# Antibody contacts on a DUF6455 domain-containing protein

The target is a DUF6455 domain-containing protein from Alphaproteobacteria.

Target sequence: MRWIDRLNERAELMGRMMETIGALNAAPHGMLAASELRLAAHRCLNCRQAEECLSWLDTHAGGADAAPDLCPNAALFADWKTRL

Starting antibody Fv, numbered sequentially along each chain: VH: QVQLVQSGAEVKKPGASVKVSCKASGYTFLLGSIHWVRQAPGQGLEWMGTINVFSGKTNYAQKFQGRVSMTRDTSTSTVYMELSSLRYEDTAVYYCARSQLLVQLLLGGNAPILLHYWGQGTLVTVSS VL: QSVLTQPASVSGSPGQSITISCTGTSSYIGENNPVSWYQQHPGKAPKLMIYEVFQRPSGVSSRFSGSKSGNTASLTISGLQAEDEADYYCFSANSNGQLVFGGGTKLTVL

Modelled complex:
Amino acid sequence: MRWIDRLNERAELMGRMMETIGALNAAPHGMLAASELRLAAHRCLNCRQAEECLSWLDTHAGGADAAPDLCPNAALFADWKTRL
Amino acid sequence: QVQLVQSGAEVKKPGASVKVSCKASGYTFLLGSIHWVRQAPGQGLEWMGTINVFSGKTNYAQKFQGRVSMTRDTSTSTVYMELSSLRYEDTAVYYCARSQLLVQLLLGGNAPILLHYWGQGTLVTVSS
Amino acid sequence: QSVLTQPASVSGSPGQSITISCTGTSSYIGENNPVSWYQQHPGKAPKLMIYEVFQRPSGVSSRFSGSKSGNTASLTISGLQAEDEADYYCFSANSNGQLVFGGGTKLTVL
């Protein structure tokens, strides 16, 4: 897989995770910084559990309250949810 | 399944304005940029501008500065392009297209802009 | 007129290879500028065929290849097929974030 294709795949996976758990709800109110998105994306790019993440997302399409423990951004996303 | 669904065809008189909508689904709306590209009959593709959906910041093609406005509504996952002071030469199909914001944040200013997903196009006809 | 210059048309017979050129200034097709190519069939939205000069997205045939030399990018289609008949646009950006398509090239398969 080409480097840029991997970046796009991981970016889409991260976006899907954040939407599934409601982690972006603060963003329209200006409460999330671009540097925080970059940090989360960097962690997701380096994550070795992308297949497990995808499987979890497929079984939680209706939503979830928190990211699974396998997610390197679980604590960060939990913090983002508290900002409303 | 990423979808960009645009509003229907419009007929306008010279001097009027048009506002075309682009409703996104199947991806995280806030983590994208939306680009507007038009194509006059028998002509090539022409980039008009880009809106960063996360920040709401816009970058317009120099040719359209002062006539184009791009906005987003995060509650409806919709981007709008408004073109004012319409002329006969503004008759075209107007497309919205999406690029990934997070790749751009990671790679900075040298990031490739990849327009994988396009709306169906909206015909705007300017006629008396 | 676009700052990226493409031939207005090219043609070839099935099975042949053809090349479409895209020439610009160093601010658009310089050493480090990524160049992309889009295919557009009549009445359809464009489809990304090549990015970063020579990379193919998933699902694009290996018959499509790209290259760049100096201020000219090239799209080559080998083993030409009837469905390759379409318009082709190169695409780039300058350092100020201005995006540009080439003027387009109509490919006819005879």

All structures and binding effects described here are predicted by computation, and none has been measured.

## The heavy-chain loops

What does heavy-chain T28S+V103I+L106F+L114I do to the starting design, the initial reference?

The modelled interaction gets weaker. Heavy-chain T28 rests on target G15 and hydrogen-bonds to its backbone and to E19, whereas serine trades all this for a bond to E12. In CDR-H3, I103 exchanges target N8 for I4, F106 adds contacts with L7 and R38, and position 114 stays peripheral. Those gains may not repay the loosened CDR-H1 hold.

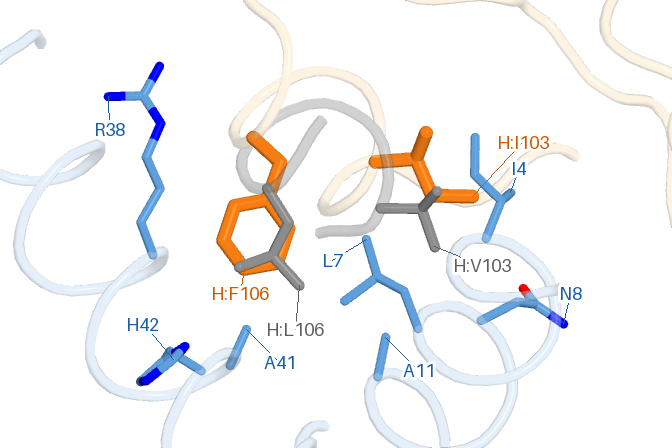
Heavy-chain L106F and V103I near target I4, L7, A41 and H42, with old side chains gray, new ones orange and target residues blue. Throughout, dashed lines are the polar contacts of just the one model drawn; a bond that most other predictions lack is treated as absent in the text.

How does heavy-chain Y27H+T28I+L102R+L114Y compare?

It is predicted to weaken binding greatly, and no reliable pose emerges. In the reference, positions 27 and 114 only graze the target. The likelier costs are I28, which lacks threonine's hydroxyl, and R102, which brings a charge where leucine sits against the nonpolar target residues A11, M14 and L37.

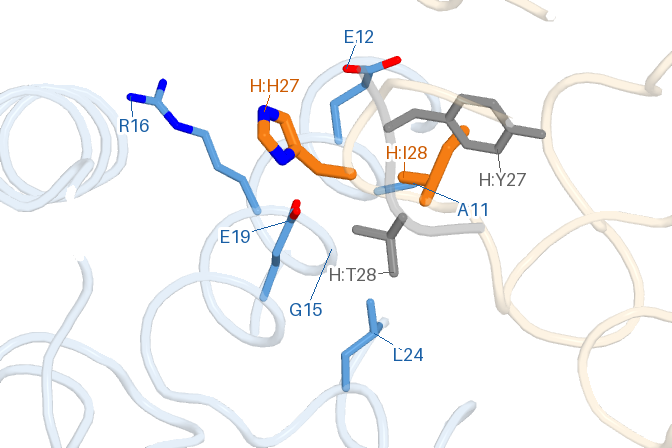
Heavy-chain T28I and Y27H near target E12, G15 and E19.

What follows from heavy-chain F54L+Q100Y+L105D with light-chain Y51W?

The modelled interaction becomes much weaker, with no dependable placement of the antibody. Aspartate plausibly suits target L37 poorly, where heavy-chain L105 makes a hydrophobic contact. Also at stake are the hydrogen bonds from heavy-chain Q100 to target E12 and from light-chain Y51 to target D5, and the packing of heavy-chain F54 on L32 and L37. Their separate effects are unresolved.

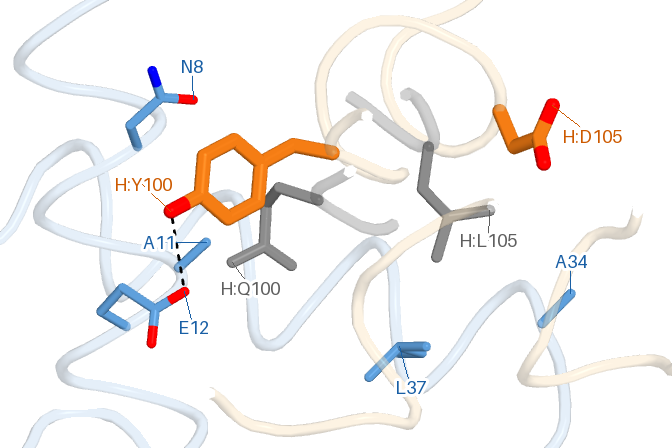
Heavy-chain Q100Y and L105D near target A11, E12 and L37.

What happens with heavy-chain L30G+Q104L and light-chain P57Y?

This candidate is predicted to weaken binding sharply, and its pose is uncertain. Of the replaced residues, only heavy-chain L30 steadily touches the target, at P28. Glycine removes that side chain and may make CDR-H1 more flexible.

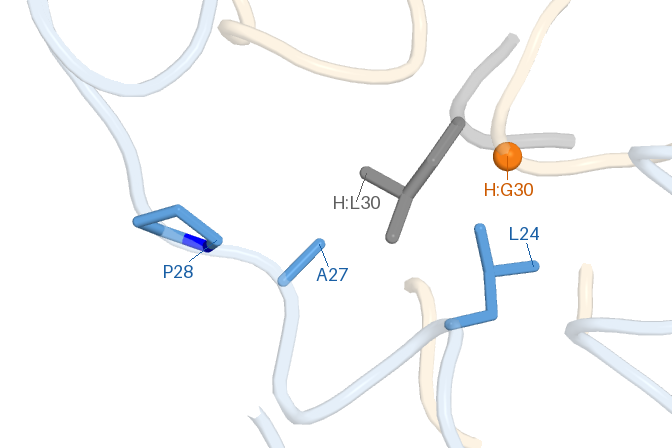
Heavy-chain L30G beside target L24, A27 and P28.

Where does heavy-chain Y27G+V103W+L106A lead?

The modelled interaction gets weaker, without a trustworthy pose. Tryptophan may crowd the spot where heavy-chain V103 meets target L7 and N8, while alanine is probably too short to replace L106 against target A41 and H42. Y27 has little target contact but could support its own loop. The starting design remains the reference.

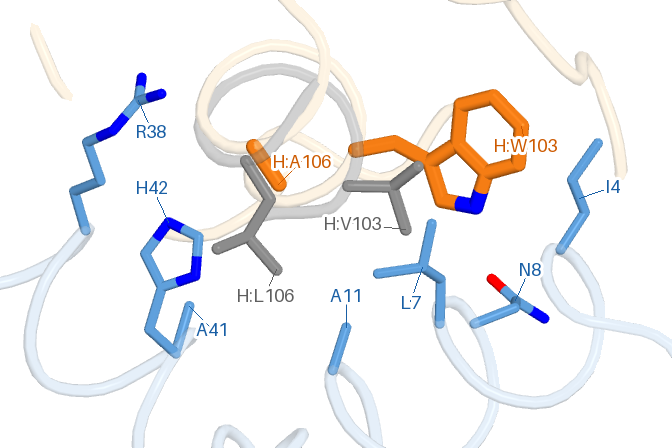
Heavy-chain V103W and L106A near target L7, N8, A41 and H42.

## CDR-L2 and the neighboring heavy-chain contacts

What is the effect of heavy-chain S55D+P112G with light-chain P57Y?

The combination is predicted to strengthen binding greatly and becomes the reference. Light-chain Y57 lays its ring on target I4 and hydrogen-bonds to N8, where proline had no lasting contact. Heavy-chain G112 gives up proline's contact with I4, and D55 stays clear of the target.

The pose shifts too: heavy-chain T28 and L30 reach target L24 and L105 reaches R38, while contacts with P28, L32 and, from heavy-chain L31, L37 fall away. The tyrosine is an appealing explanation, but it is not tested alone and also appears in the much weaker L30G candidate.

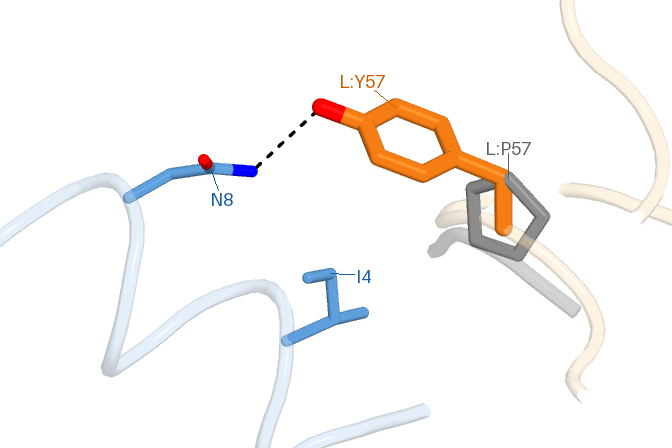
Light-chain P57Y with target I4 and N8, the old binder overlaid on the new pose.

How does the new reference respond to heavy-chain L105F+L106Y and light-chain Y57F+S58D?

Its modelled interaction gets far weaker. The heavy-chain aromatics extend to target A34 and L45, and Y106 hydrogen-bonds to H42. However, light-chain F57 loses the bond to target N8 and the packing on I4, and D58 replaces serine's bond to target D5 with a nearby like charge. The CDR-L2 losses plausibly outweigh the added packing.

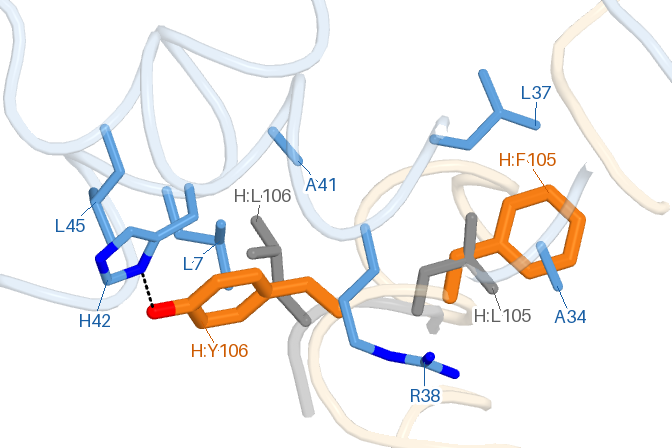
Heavy-chain L106Y and L105F near target A34, L37, H42 and L45.

What about heavy-chain V103N+L105A+L114Y with light-chain S58T?

These changes are predicted to weaken binding substantially. Heavy-chain N103 keeps target L7 and gains a bond to N8, but A105 loses L37 and only brushes R38, and Y114 remains marginal. Light-chain T58 loses the bond to target D5, and the unchanged Y57 lets go of I4 and N8. Both regions appear to loosen together.

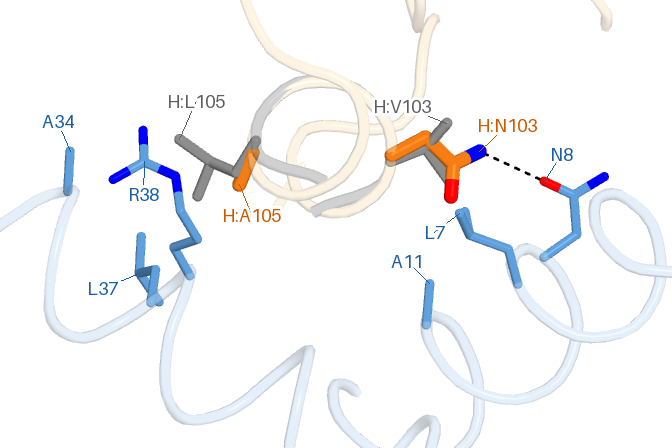
Heavy-chain V103N and L105A near target L7, N8, L37 and R38.

What comes of heavy-chain T28N+L31V+Q100Y with light-chain S58K?

The modelled interaction is much weaker, and the complex has no well-defined pose. The changes put at risk hydrogen bonds from heavy-chain T28 and Q100 to the target backbone at G15 and A11, and from light-chain S58 to target D5. Valine may also fall short of target M18 and L24, which heavy-chain L31 reaches.

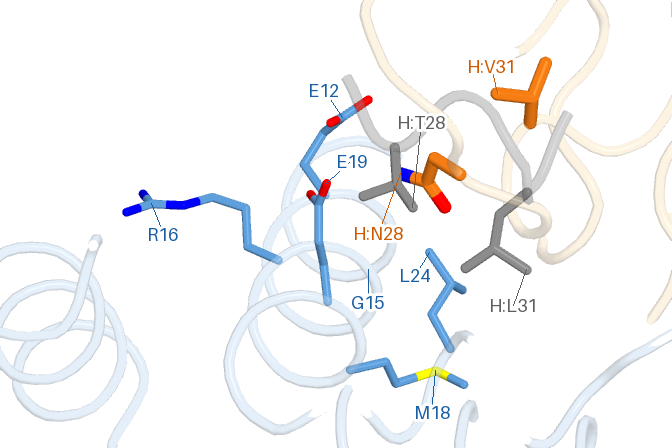
Heavy-chain T28N and L31V near target G15, M18 and L24.

## The rim and center of the heavy-chain surface

What does heavy-chain Q104L do alone?

It is predicted to weaken binding, so it is dropped. Neither glutamine nor leucine holds a steady target contact here, and neighboring V103 actually gains one with target N8. The contacts do not explain the loss.

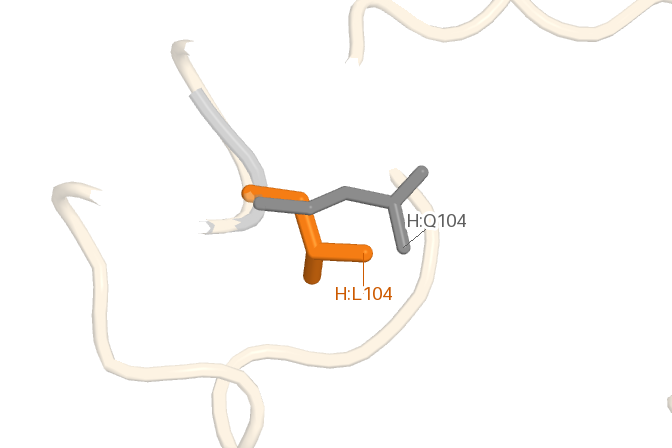
Heavy-chain Q104L, with no target residue near enough to draw.

And heavy-chain F54L alone?

The modelled interaction gets stronger, and this candidate becomes the reference. In the shifted pose, the CDR-H2 phenylalanine only skims target L24 and P28, whereas leucine settles against A27. Heavy-chain L30 regains target P28, and T28 exchanges L24 for E19. The smaller side chain seems to fit this rim better, a benefit not apparent in the earlier combination containing it.

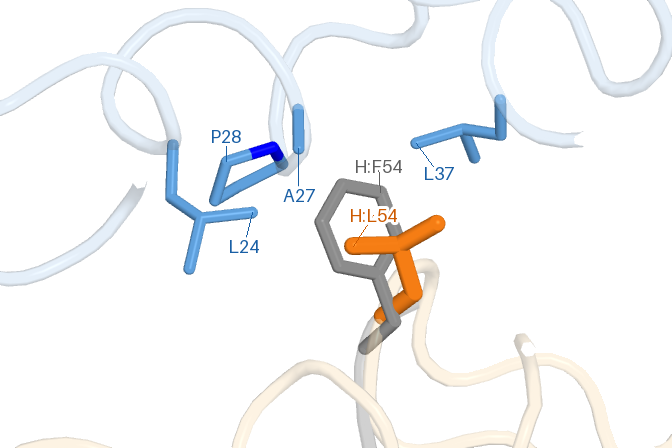
Heavy-chain F54L beside target L24, A27 and P28.

How does heavy-chain L31Y+R98L+L105D with light-chain S58K fare?

A large weakening of binding is predicted, with no credible pose. Heavy-chain R98L removes the charge behind a salt bridge to target E12, Y31 adds bulk beside target L24, and D105 again brings a charge toward L37. Light-chain K58 replaces the serine that bonds to target D5. Any of these could contribute.

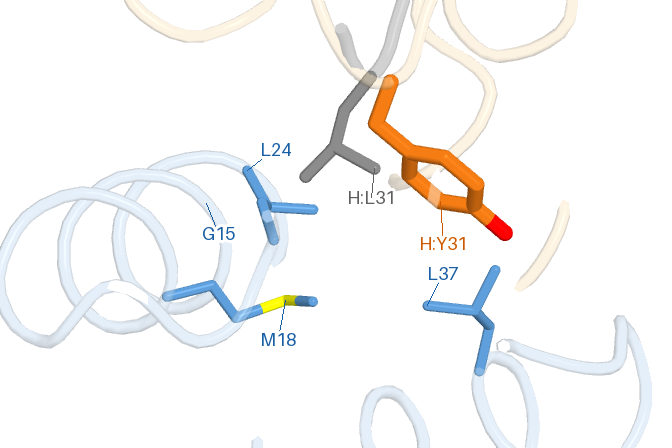
Heavy-chain L31Y near target M18, L24 and L37, with the variant overlaid on the earlier design's pose.

What results from heavy-chain T28S+L105P+L106Y with light-chain R56L?

The modelled interaction gets far weaker, and its geometry is unreliable. Proline may distort the CDR-H3 stretch where heavy-chain L105 and L106 cover target L7, L37, R38, A41 and H42. S28 lacks a methyl group that may help threonine pack on target G15. Light-chain L56 removes a positive charge near target R2, but its own effect cannot be separated here.

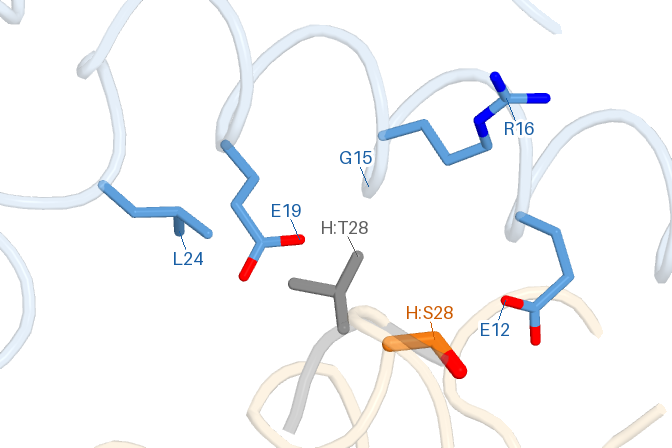
Heavy-chain T28S near target G15 and E19, with the variant overlaid on the earlier design's pose.

## Around the target's N-terminus and the CDR-H3 patch

What does heavy-chain L114I with light-chain Y51W+Y57N+S58R do?

It is predicted to weaken binding. Light-chain W51 still packs on target I4, and R58 replaces the hydrogen bond to D5 with packing there and a salt bridge to E9. But light-chain N57 reaches neither I4 nor N8, and heavy-chain I114 loses a faint contact with I4. The new salt bridge apparently does not make up for these losses.

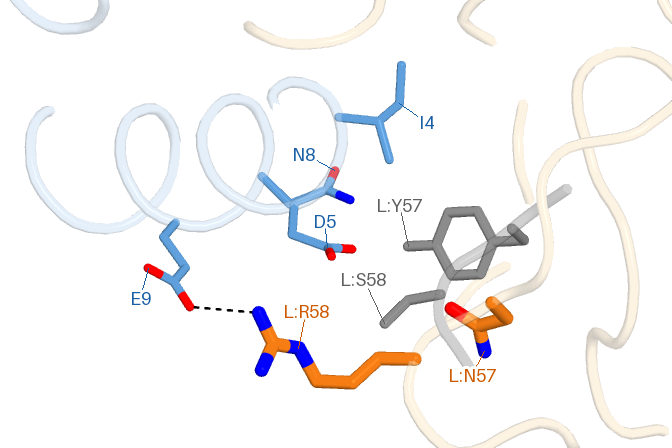
Light-chain S58R and Y57N near target I4, D5, N8 and E9.

How does heavy-chain Q100S+H116D with light-chain Q55K+R56L compare?

The modelled interaction gets stronger, making this the reference. Light-chain R56 has a backbone hydrogen bond to target R2 but holds a like charge close to it, whereas L56 simply packs against R2. Heavy-chain S100 and D116 only graze target A11 and N8, respectively, and light-chain K55 has no lasting contact. Relief of repulsion is a possible reason, though no change is isolated.

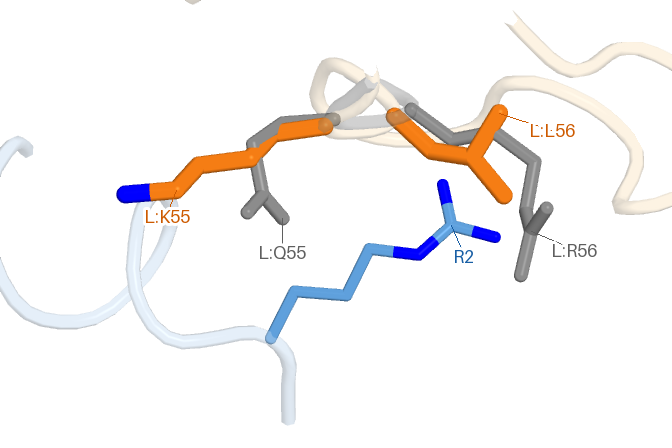
Light-chain R56L and Q55K beside target R2.

What happens with heavy-chain L102I and light-chain E31D+L56R?

Predicted binding stays about the same, and the reference is kept. Heavy-chain I102 retains target A11 and M14 but loses L37, while L106 picks up L45. Light-chain D31, like the glutamate before it, stays off the target. Restoring light-chain R56 brings back the like charge near R2 with no net penalty, which cautions against crediting the previous gain to L56 alone.

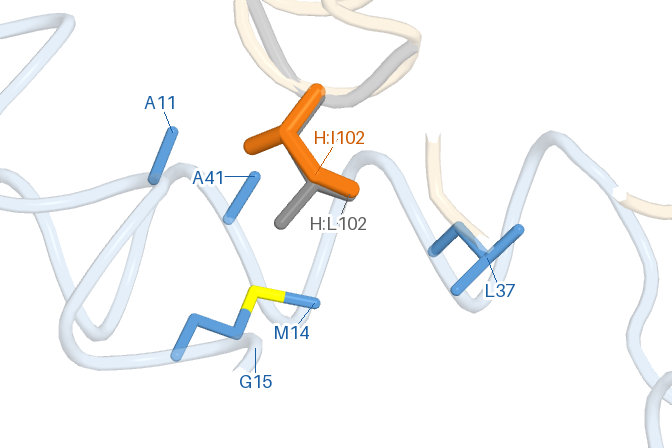
Heavy-chain L102I near target A11, M14 and L37.

What is the effect of heavy-chain L105M alone?

The modelled interaction is essentially unchanged, so leucine stays. Methionine preserves the packing on target L37 and R38 and extends to A34, while heavy-chain L106 gains L45. Either flexible hydrophobic side chain seems to serve, and the extra reach brings no clear benefit.

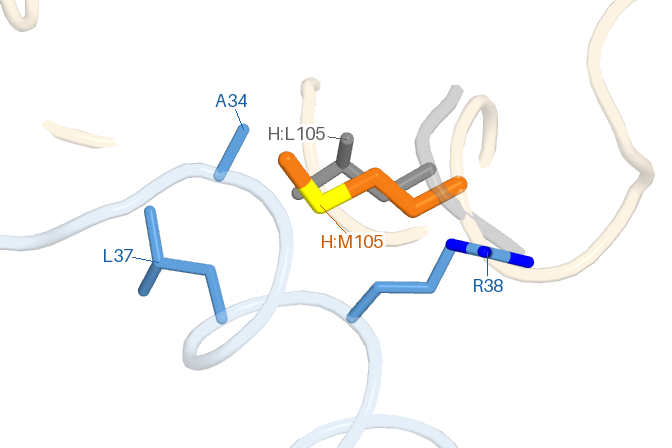
Heavy-chain L105M beside target A34, L37 and R38.

## The complete interface

The best design overall carries heavy-chain F54L+S55D+Q100S+P112G+H116D and light-chain Q55K+R56L+P57Y. It is predicted to bind far more strongly than the starting design, with a confidently modelled interface.

Final sequence: VH: QVQLVQSGAEVKKPGASVKVSCKASGYTFLLGSIHWVRQAPGQGLEWMGTINVLDGKTNYAQKFQGRVSMTRDTSTSTVYMELSSLRYEDTAVYYCARSSLLVQLLLGGNAGILLDYWGQGTLVTVSS VL: QSVLTQPASVSGSPGQSITISCTGTSSYIGENNPVSWYQQHPGKAPKLMIYEVFKLYSGVSSRFSGSKSGNTASLTISGLQAEDEADYYCFSANSNGQLVFGGGTKLTVL

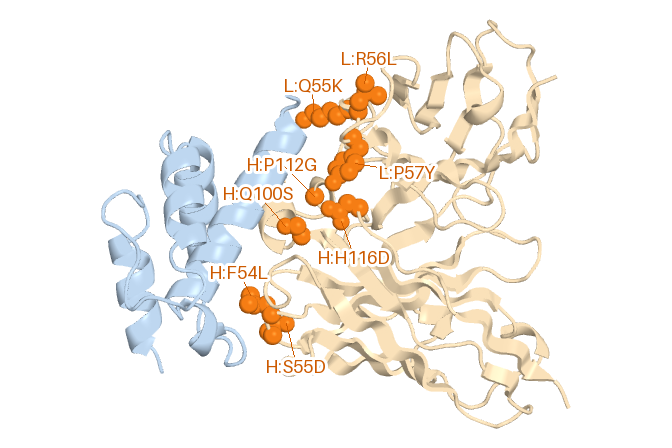
The final complex, with the target pale blue, the binder pale orange and side chains that differ from the start as orange spheres.

The predictions favor a hydrophobic, aliphatic CDR-H3. Heavy-chain L102 covers target A11, M14 and L37, V103 and L107 meet L7, L105 lies on L37 and R38, and L106 spans L7, A41 and H42. Methionine is tolerated at 105. At the rim, they favor heavy-chain T28 for its packing and backbone hydrogen bond at target G15, L30 and L31 against L24, and leucine over phenylalanine at 54, beside A27.

At the target's N-terminus, the favored light chain combines rings with hydroxyls: Y51 and Y57 pack on target I4, Y57 bonds to N8, and S58 bonds to D5. Target R2 meets light-chain L56 and the backbone of Y57 and V60.

The predictions disfavor leucine at heavy-chain 104. Less certainly, since these changes come in groups, they argue against charged residues at heavy-chain 102 or 105, large size changes in the CDR-H3 patch, an acid facing target D5, and replacing heavy-chain T28 or light-chain Y57 or S58.